# Editing a nanobody against a PadR family regulator

The target is a PadR family transcriptional regulator from Thermosulfidibacter takaii; the sequence used may be one domain of it. The modelled site spans parts of two helices, neighbouring strands and short connecting loops.

Target sequence: MYSKRIYIKDRKMSGILNQSYLMTLWILGQLLERPLHGYEILQKVRREPMWANLNPGGLYRILRDMERKGLVISQWSLGGGPPKRVYMVTDFGGRWFVQQRDVLKEHIQFLNGLLKSMEGGE

Starting nanobody: QVQLQESGGGLVQPGGSLRLSCAASGSISNRNNMGWYRQTPGNQRELVATIFLFGVLKYADSLKGRFTISRENAENTVYLQMNSLKPEDTAIYYCKYEEWFGDFSAADYWGQGTQVTVSS

In silico complex, binder last:
């Protein structure tokens, strides 16, 4: 007979599954390649199935939060057209991004263990 | 201005190895990416590997594990170690240098390309 009690994973792991945290990392990864306009970021984010329905307000809230935390800077582009806000990763943002690699590896290892347990083998 | 000098291409047998190098000189910014792209006739250049800011690496998914990019910071030189080469790796390989400045200005530079031929 199996154990009578199956514990649901503690919400402490919700930080790694947090949409804001994951989207922040994903956006920083894009900005390490080059600065991007906010609309470009929106289009790139929406290509990911998990964010296909992201509304612009949600994205700009996250971008504002990232700037407040010092992960990015931004300025208005006055090129040939309507002004567009361009975002660039900061030195702090880049260092923070790389630091998160180890955090993600730890959480991935934990989730793999959880998945293995749910498959009834271990 | 930035000038790129590529080397290391050539003819190799399947399963062989080559090491490409690309040295950047001139007015080098401290915010730059360097990498390698490749192109076959009739197709657009495709990413092979790039070293972004802070040493962050990106590889084309199909090439991960066979190719390794590295960079010598003091000499602004990037290397592409290509192992287990296959005929489908035959292409012109281009070095790319991209830079950005704090005022959001940017510039891209491409090398002349170096031919890699993997013959059966």

Residues are numbered sequentially along each chain, not by an antibody scheme, and every edit is to the nanobody. All structures and binding effects here are computational estimates that experiments would have to confirm. Each trial builds on, and is compared with, the best design so far, called the incumbent. The starting design has no reliably modelled position on the target.

## Trial 1: F54I and F104D

F54I in CDR2 and F104D in CDR3 are together predicted to diminish binding. Two aromatic rings give way to a branched aliphatic side chain and a carboxylate. Neither design docks convincingly, so contacts cannot explain the loss.

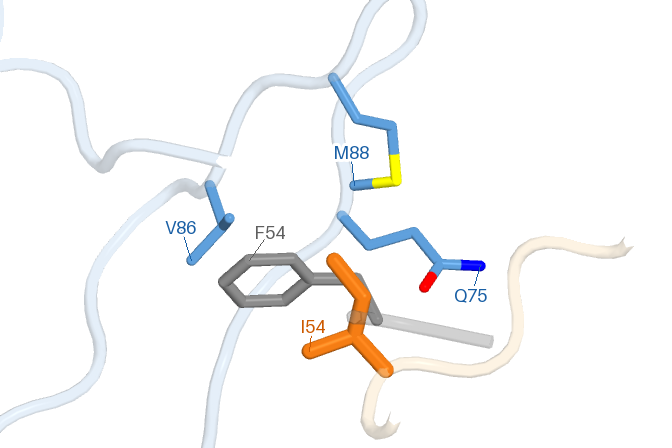
F54I near target Q75, V86 and M88, with the old binder laid onto the new pose; the old side chain is gray, the new one orange and the target's residues blue. Here and below, any dashes link polar atoms that lie close in one sampled model; a bond that most other predictions lack is treated as absent in the text.

## Trial 2: F52W

With F52W in CDR2, predicted affinity is lower. Tryptophan keeps the aromatic character but needs more room. Size could be the problem, though the placement is too uncertain to show a clash.

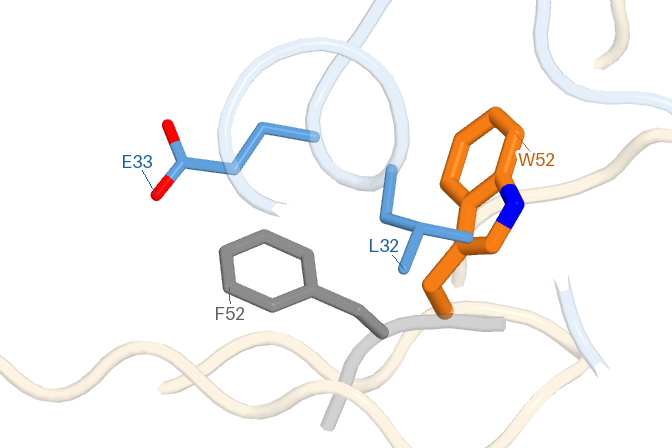
F52W with target L32 and E33.

## Trial 3: N33Y and F104Q

Combining N33Y in CDR1 with F104Q in CDR3 is predicted to destabilize the complex. A small amide becomes a ring in one loop, and a ring becomes an amide in the other. No dependable contacts separate their effects.

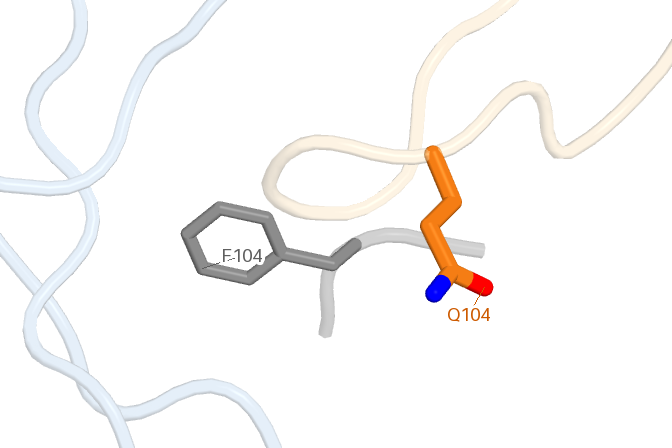
F104Q, with the old binder laid onto the new pose and no target residue close enough to draw.

## Trial 4: E98P

E98P, near the start of CDR3, gives a nanobody predicted to bind more weakly. Proline removes both a negative charge and a backbone NH, and it restricts the chain. With the docking unresolved, any of these could matter.

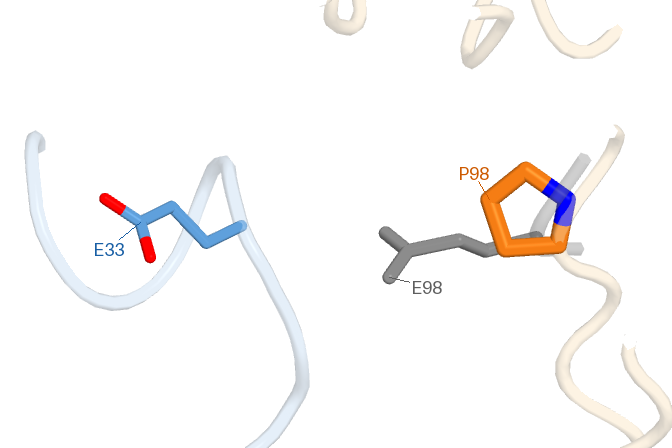
E98P with target E33.

## Trial 5: R31L

R31L in CDR1 is predicted to diminish binding. Leucine cannot form arginine's salt bridges or side-chain hydrogen bonds. A polar interaction may be lost, but neither model reliably identifies a partner.

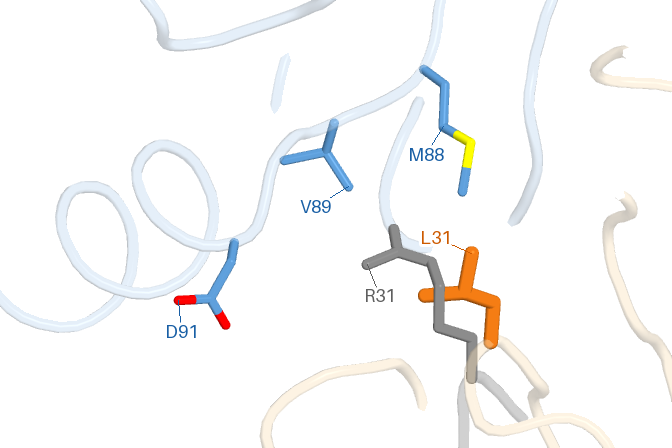
R31L with target M88, V89 and D91.

## Trial 6: V56H

V56H in CDR2 leaves predicted affinity about the same. Histidine is larger and more polar than valine, yet a draw between two poorly placed designs says little about this position. The incumbent keeps V56.

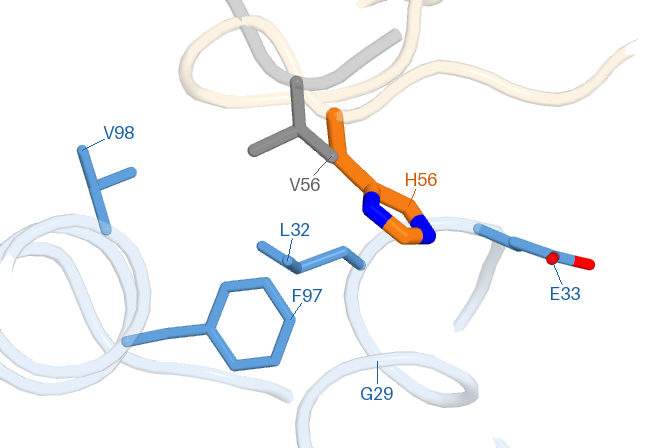
V56H with target G29, L32, E33, F97 and V98.

## Trial 7: V56D and W100G

Predicted affinity is lower with V56D in CDR2 and W100G in CDR3. Both remove hydrophobic surface, while aspartate adds charge and glycine adds flexibility. The binding geometry is too uncertain to blame either edit.

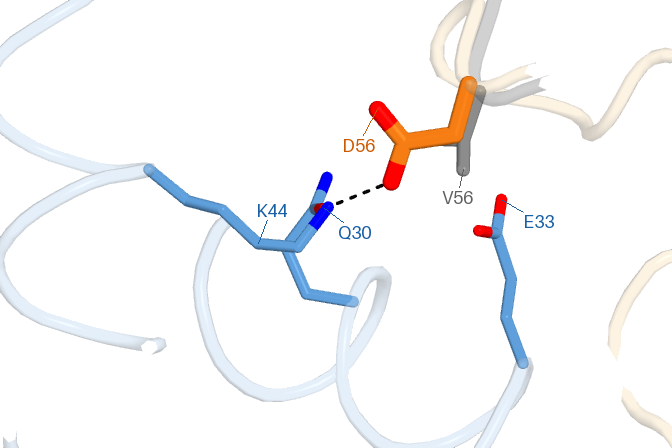
V56D near target Q30, E33 and K44, with the old binder laid onto the new pose.

## Trial 8: F52N and W100Y

F52N in CDR2, paired with W100Y in CDR3, is predicted to destabilize the complex. Each side chain becomes smaller and more polar. There is again no trustworthy interface from which to read a cause.

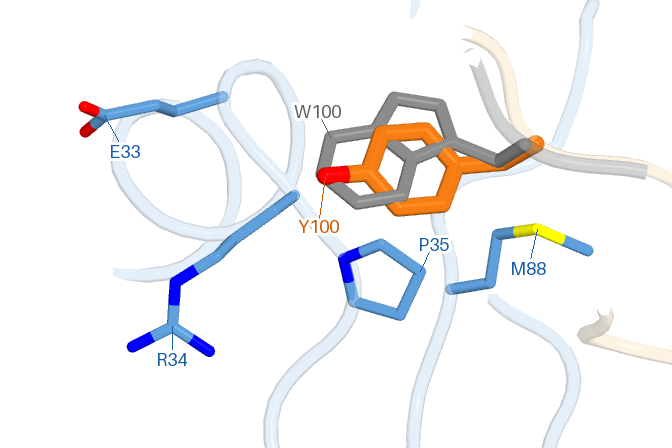
W100Y with target E33, R34, P35 and M88.

## Trial 9: F54L

The F54L nanobody is predicted to bind more weakly. This isolates a CDR2 position changed in trial 1. Leucine is still hydrophobic, so the ring's size or flat shape may matter, although no reliable contacts support that inference.

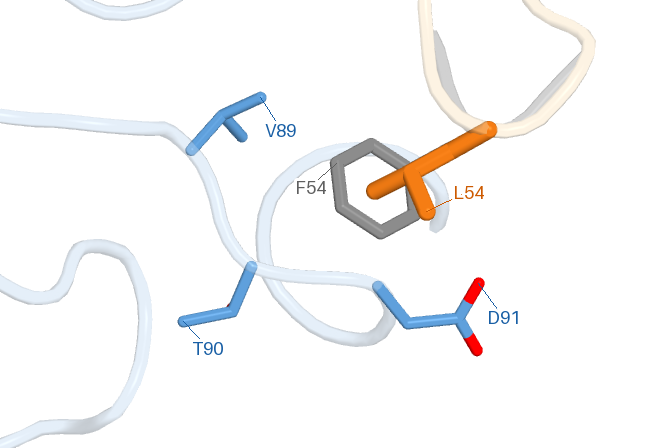
F54L near target V89, T90 and D91, with the old binder laid onto the new pose.

## Trial 10: F54L and E98K

F54L together with E98K is predicted to diminish binding. Reversing the charge in CDR3 does not rescue the leucine variant, whose placement stays uncertain. Because F54L also loses alone, lysine's own effect is unknown.

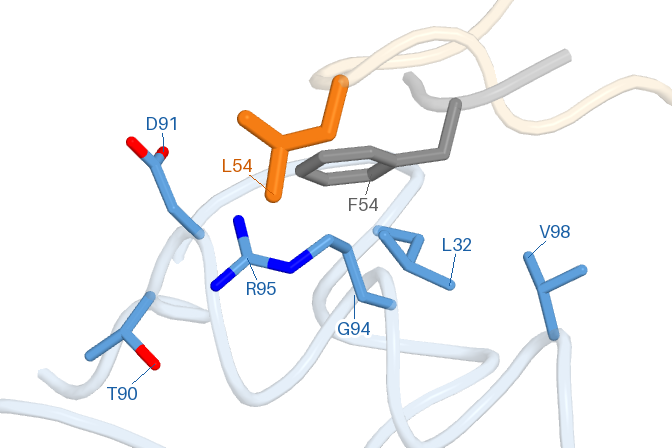
F54L with target L32, T90, D91, G94, R95 and V98.

## Trial 11: F101H and F104L

With F101H and F104L, both in CDR3, predicted affinity is lower. The loop trades two phenyl rings for a polar ring and an aliphatic side chain. The uncertain docking offers no explanation, and the starting design remains the incumbent.

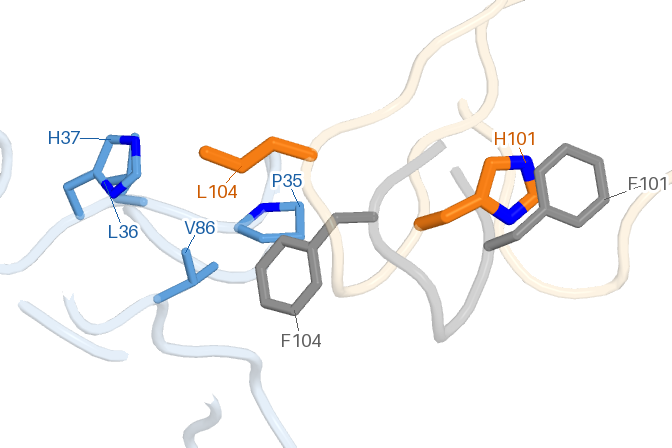
F104L and F101H near target P35, L36, H37 and V86, with the old binder laid onto the new pose.

## Trial 12: F52L

F52L in CDR2 is predicted to boost binding. Where the phenylalanine design had no dependable placement, the nanobody now docks with L52 against L32 and E33 at the end of a target helix.

A compact hydrophobic side chain may fit here better than a ring. That reading agrees with the loss for bulkier tryptophan and with the loss for polar asparagine, though the latter came with a second edit. F52L is carried forward.

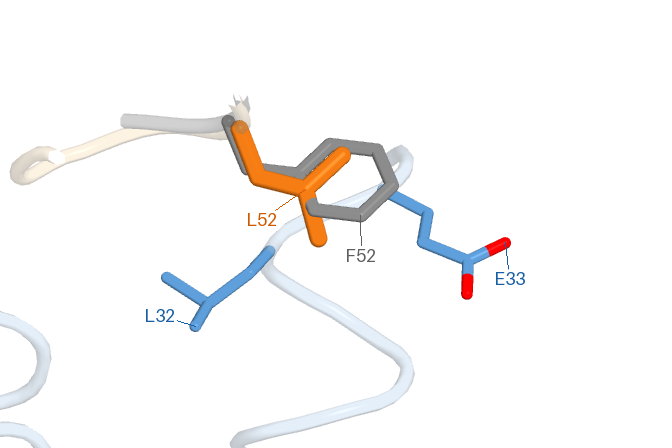
F52L with target L32 and E33.

## Trial 13: W100F and A106V

The CDR3 edits W100F and A106V are together predicted to stabilize the complex. Nanobody F100 lies against target E33, R34 and P35, just as tryptophan did. Nanobody V106 reaches target P35, whereas alanine made no lasting contact.

Valine's extra carbons plausibly cover more of the proline's nonpolar ring while phenylalanine preserves the existing packing. Neither edit is tested alone, so the credit belongs to the pair. Both enter the incumbent.

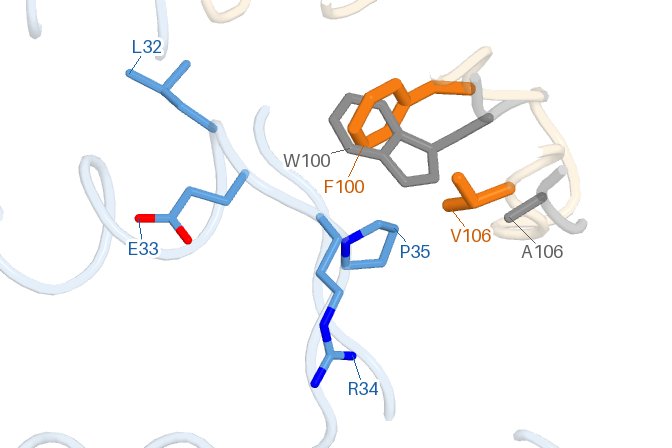
W100F and A106V with target L32, E33, R34 and P35.

## Trial 14: F101L and F104I

Introducing F101L and F104I into CDR3 is predicted to destabilize the complex. Nanobody F101 only grazed target M88, and leucine loses that touch. Nanobody F104 covered target I73, S74, Q75, V86, Y87 and M88, while isoleucine meets only H37 and V86. The backbone hydrogen bond between nanobody D103 and target Q75 also disappears.

A broad, flat ring seems better suited to these strands than a branched side chain. The edits are not separated, however, and the incumbent stands.

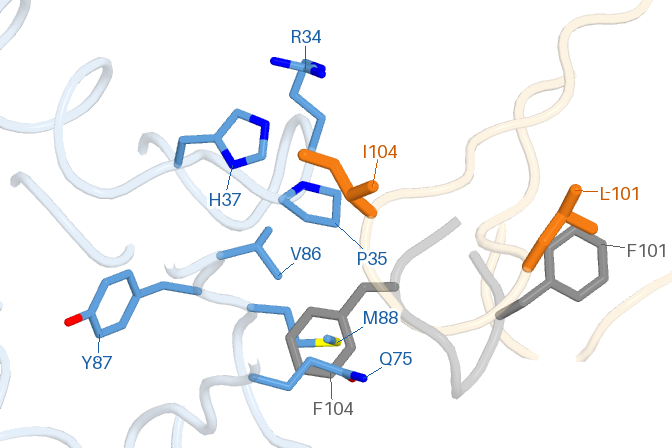
F104I and F101L with target R34, P35, H37, Q75, V86, Y87 and M88.

## Trial 15: F54H

Predicted affinity is lower for F54H in CDR2. Phenylalanine rests against target L32, D91, G94 and R95; histidine retains only D91 and G94.

Glycine's lack of a side chain leaves room on a helix surface, and a phenyl ring may fill that space while reaching across to target L32. The losses with leucine and histidine suggest that neither hydrophobicity nor a ring is enough alone. F54 stays.

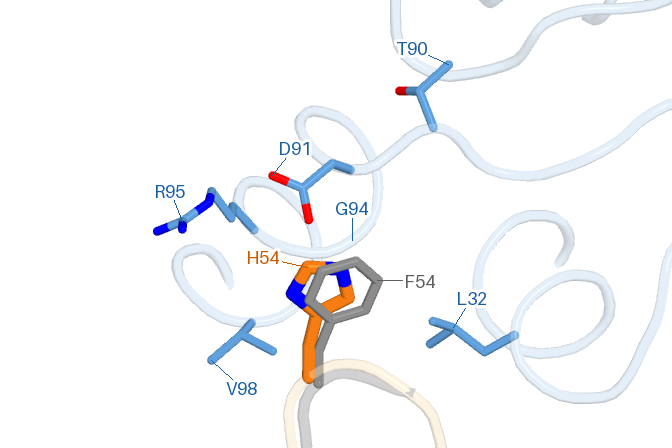
F54H with target L32, T90, D91, G94, R95 and V98.

## Trial 16: E98R

The E98R nanobody is predicted to bind far more tightly. Its CDR3 glutamate only brushed target E33, whereas arginine donates a hydrogen bond to that residue's backbone. It also comes close to the like-charged target R34, evidently a tolerable cost.

The gain may come from adding this bond while removing a negative charge beside target E33. Simply losing the acid did not help with proline, and lysine came with an unfavourable second edit, so charge alone is not established as the cause. E98R joins the incumbent.

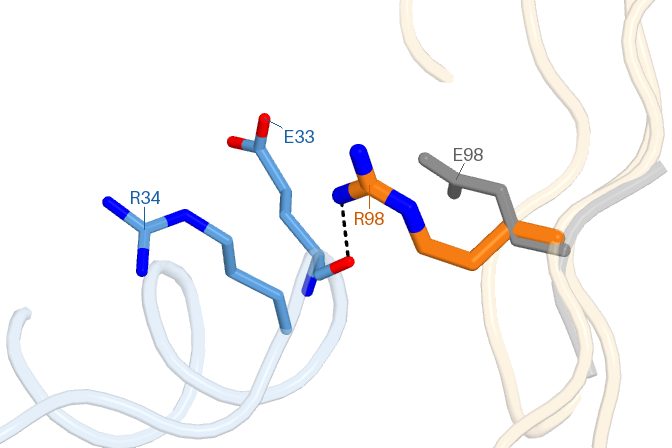
E98R with target E33 and R34.

## Trial 17: N33K and F104Y

N33K in CDR1 with F104Y in CDR3 is predicted to diminish binding sharply. Nanobody N33 hydrogen-bonded to the backbone of target L32 and E33; lysine replaces those bonds with a salt bridge to target E33. Nanobody Y104 keeps phenylalanine's strand contacts, adds target P35 and hydrogen-bonds to the backbone of target S74. Meanwhile, nanobody V106 loses its contact with target P35.

New contacts need not mean a better interface. An exposed salt bridge may be poor compensation for asparagine's backbone bonds, or tyrosine may disturb CDR3. The pair cannot distinguish these possibilities, and neither edit is kept.

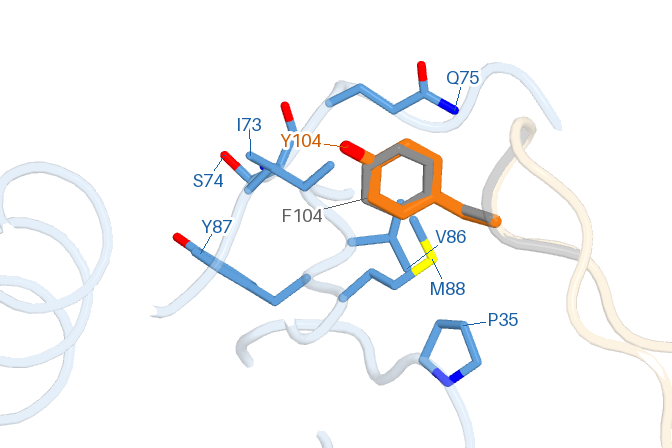
F104Y with target P35, I73, S74, Q75, V86, Y87 and M88.

## Trial 18: F101Y and G102S

F101Y and G102S in CDR3 leave predicted binding essentially unchanged. Both positions merely skim target M88 before and after, so the added hydroxyl groups probably sit too far toward the edge of the interface to matter. The incumbent is retained.

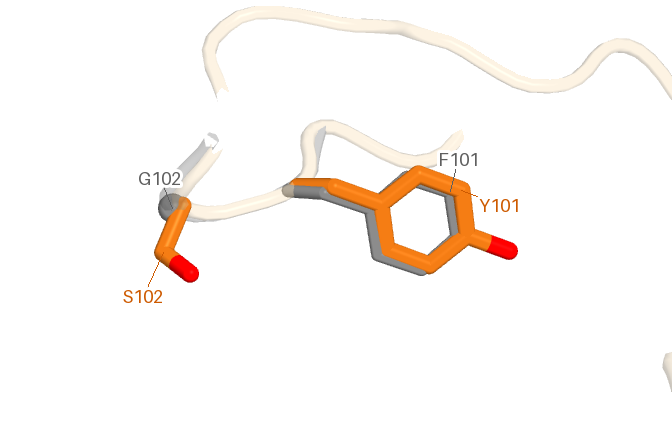
F101Y and G102S, with no target residue close enough to draw.

## The resulting design

The best design is the one from trial 16, carrying F52L, E98R, W100F and A106V. It has a confidently modelled interface and is predicted to bind far more tightly than the starting nanobody.

Final nanobody: QVQLQESGGGLVQPGGSLRLSCAASGSISNRNNMGWYRQTPGNQRELVATILLFGVLKYADSLKGRFTISRENAENTVYLQMNSLKPEDTAIYYCKYREFFGDFSVADYWGQGTQVTVSS

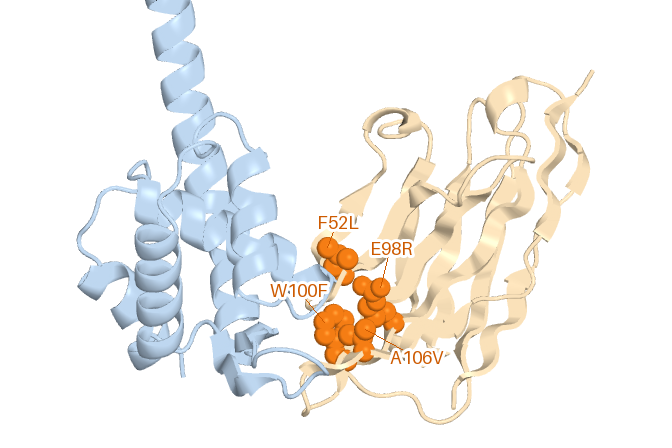
The whole final complex, with the target pale blue, the binder pale orange and side chains that differ from the start shown as orange spheres.

## What this target wants from a binder

The predictions favor hydrophobic cover around target L32, supplied by nanobody L52, L53, F54 and V56, with V56 also reaching target F97. Position 52 does best with compact leucine. Position 54 does best with phenylalanine, which also meets target D91 and G94.

In CDR3, the favored design lays F100 along target E33, R34 and P35, with V106 also against P35. Nanobody F104 spans the target strands, and neighbouring D103 makes a backbone hydrogen bond with target Q75. Every replacement of F104 accompanies a predicted loss, though always alongside another edit. Positions 101 and 102 appear peripheral.

Polar contacts favor well-placed hydrogen-bond donors. Nanobody N33 bonds to the backbone of target L32 and E33, and nanobody R98, the edit with the largest predicted gain, bonds to that of target E33. Nanobody R31 bonds to the backbone of target V89 and forms a salt bridge with target D91, while nanobody K58 pairs with target E33.

The predictions argue against a bulky ring at nanobody position 52, leucine or histidine at 54, leucine at 31, and glutamate or proline at 98. More tentatively, they discourage giving up the backbone bonds of nanobody N33 for a salt bridge.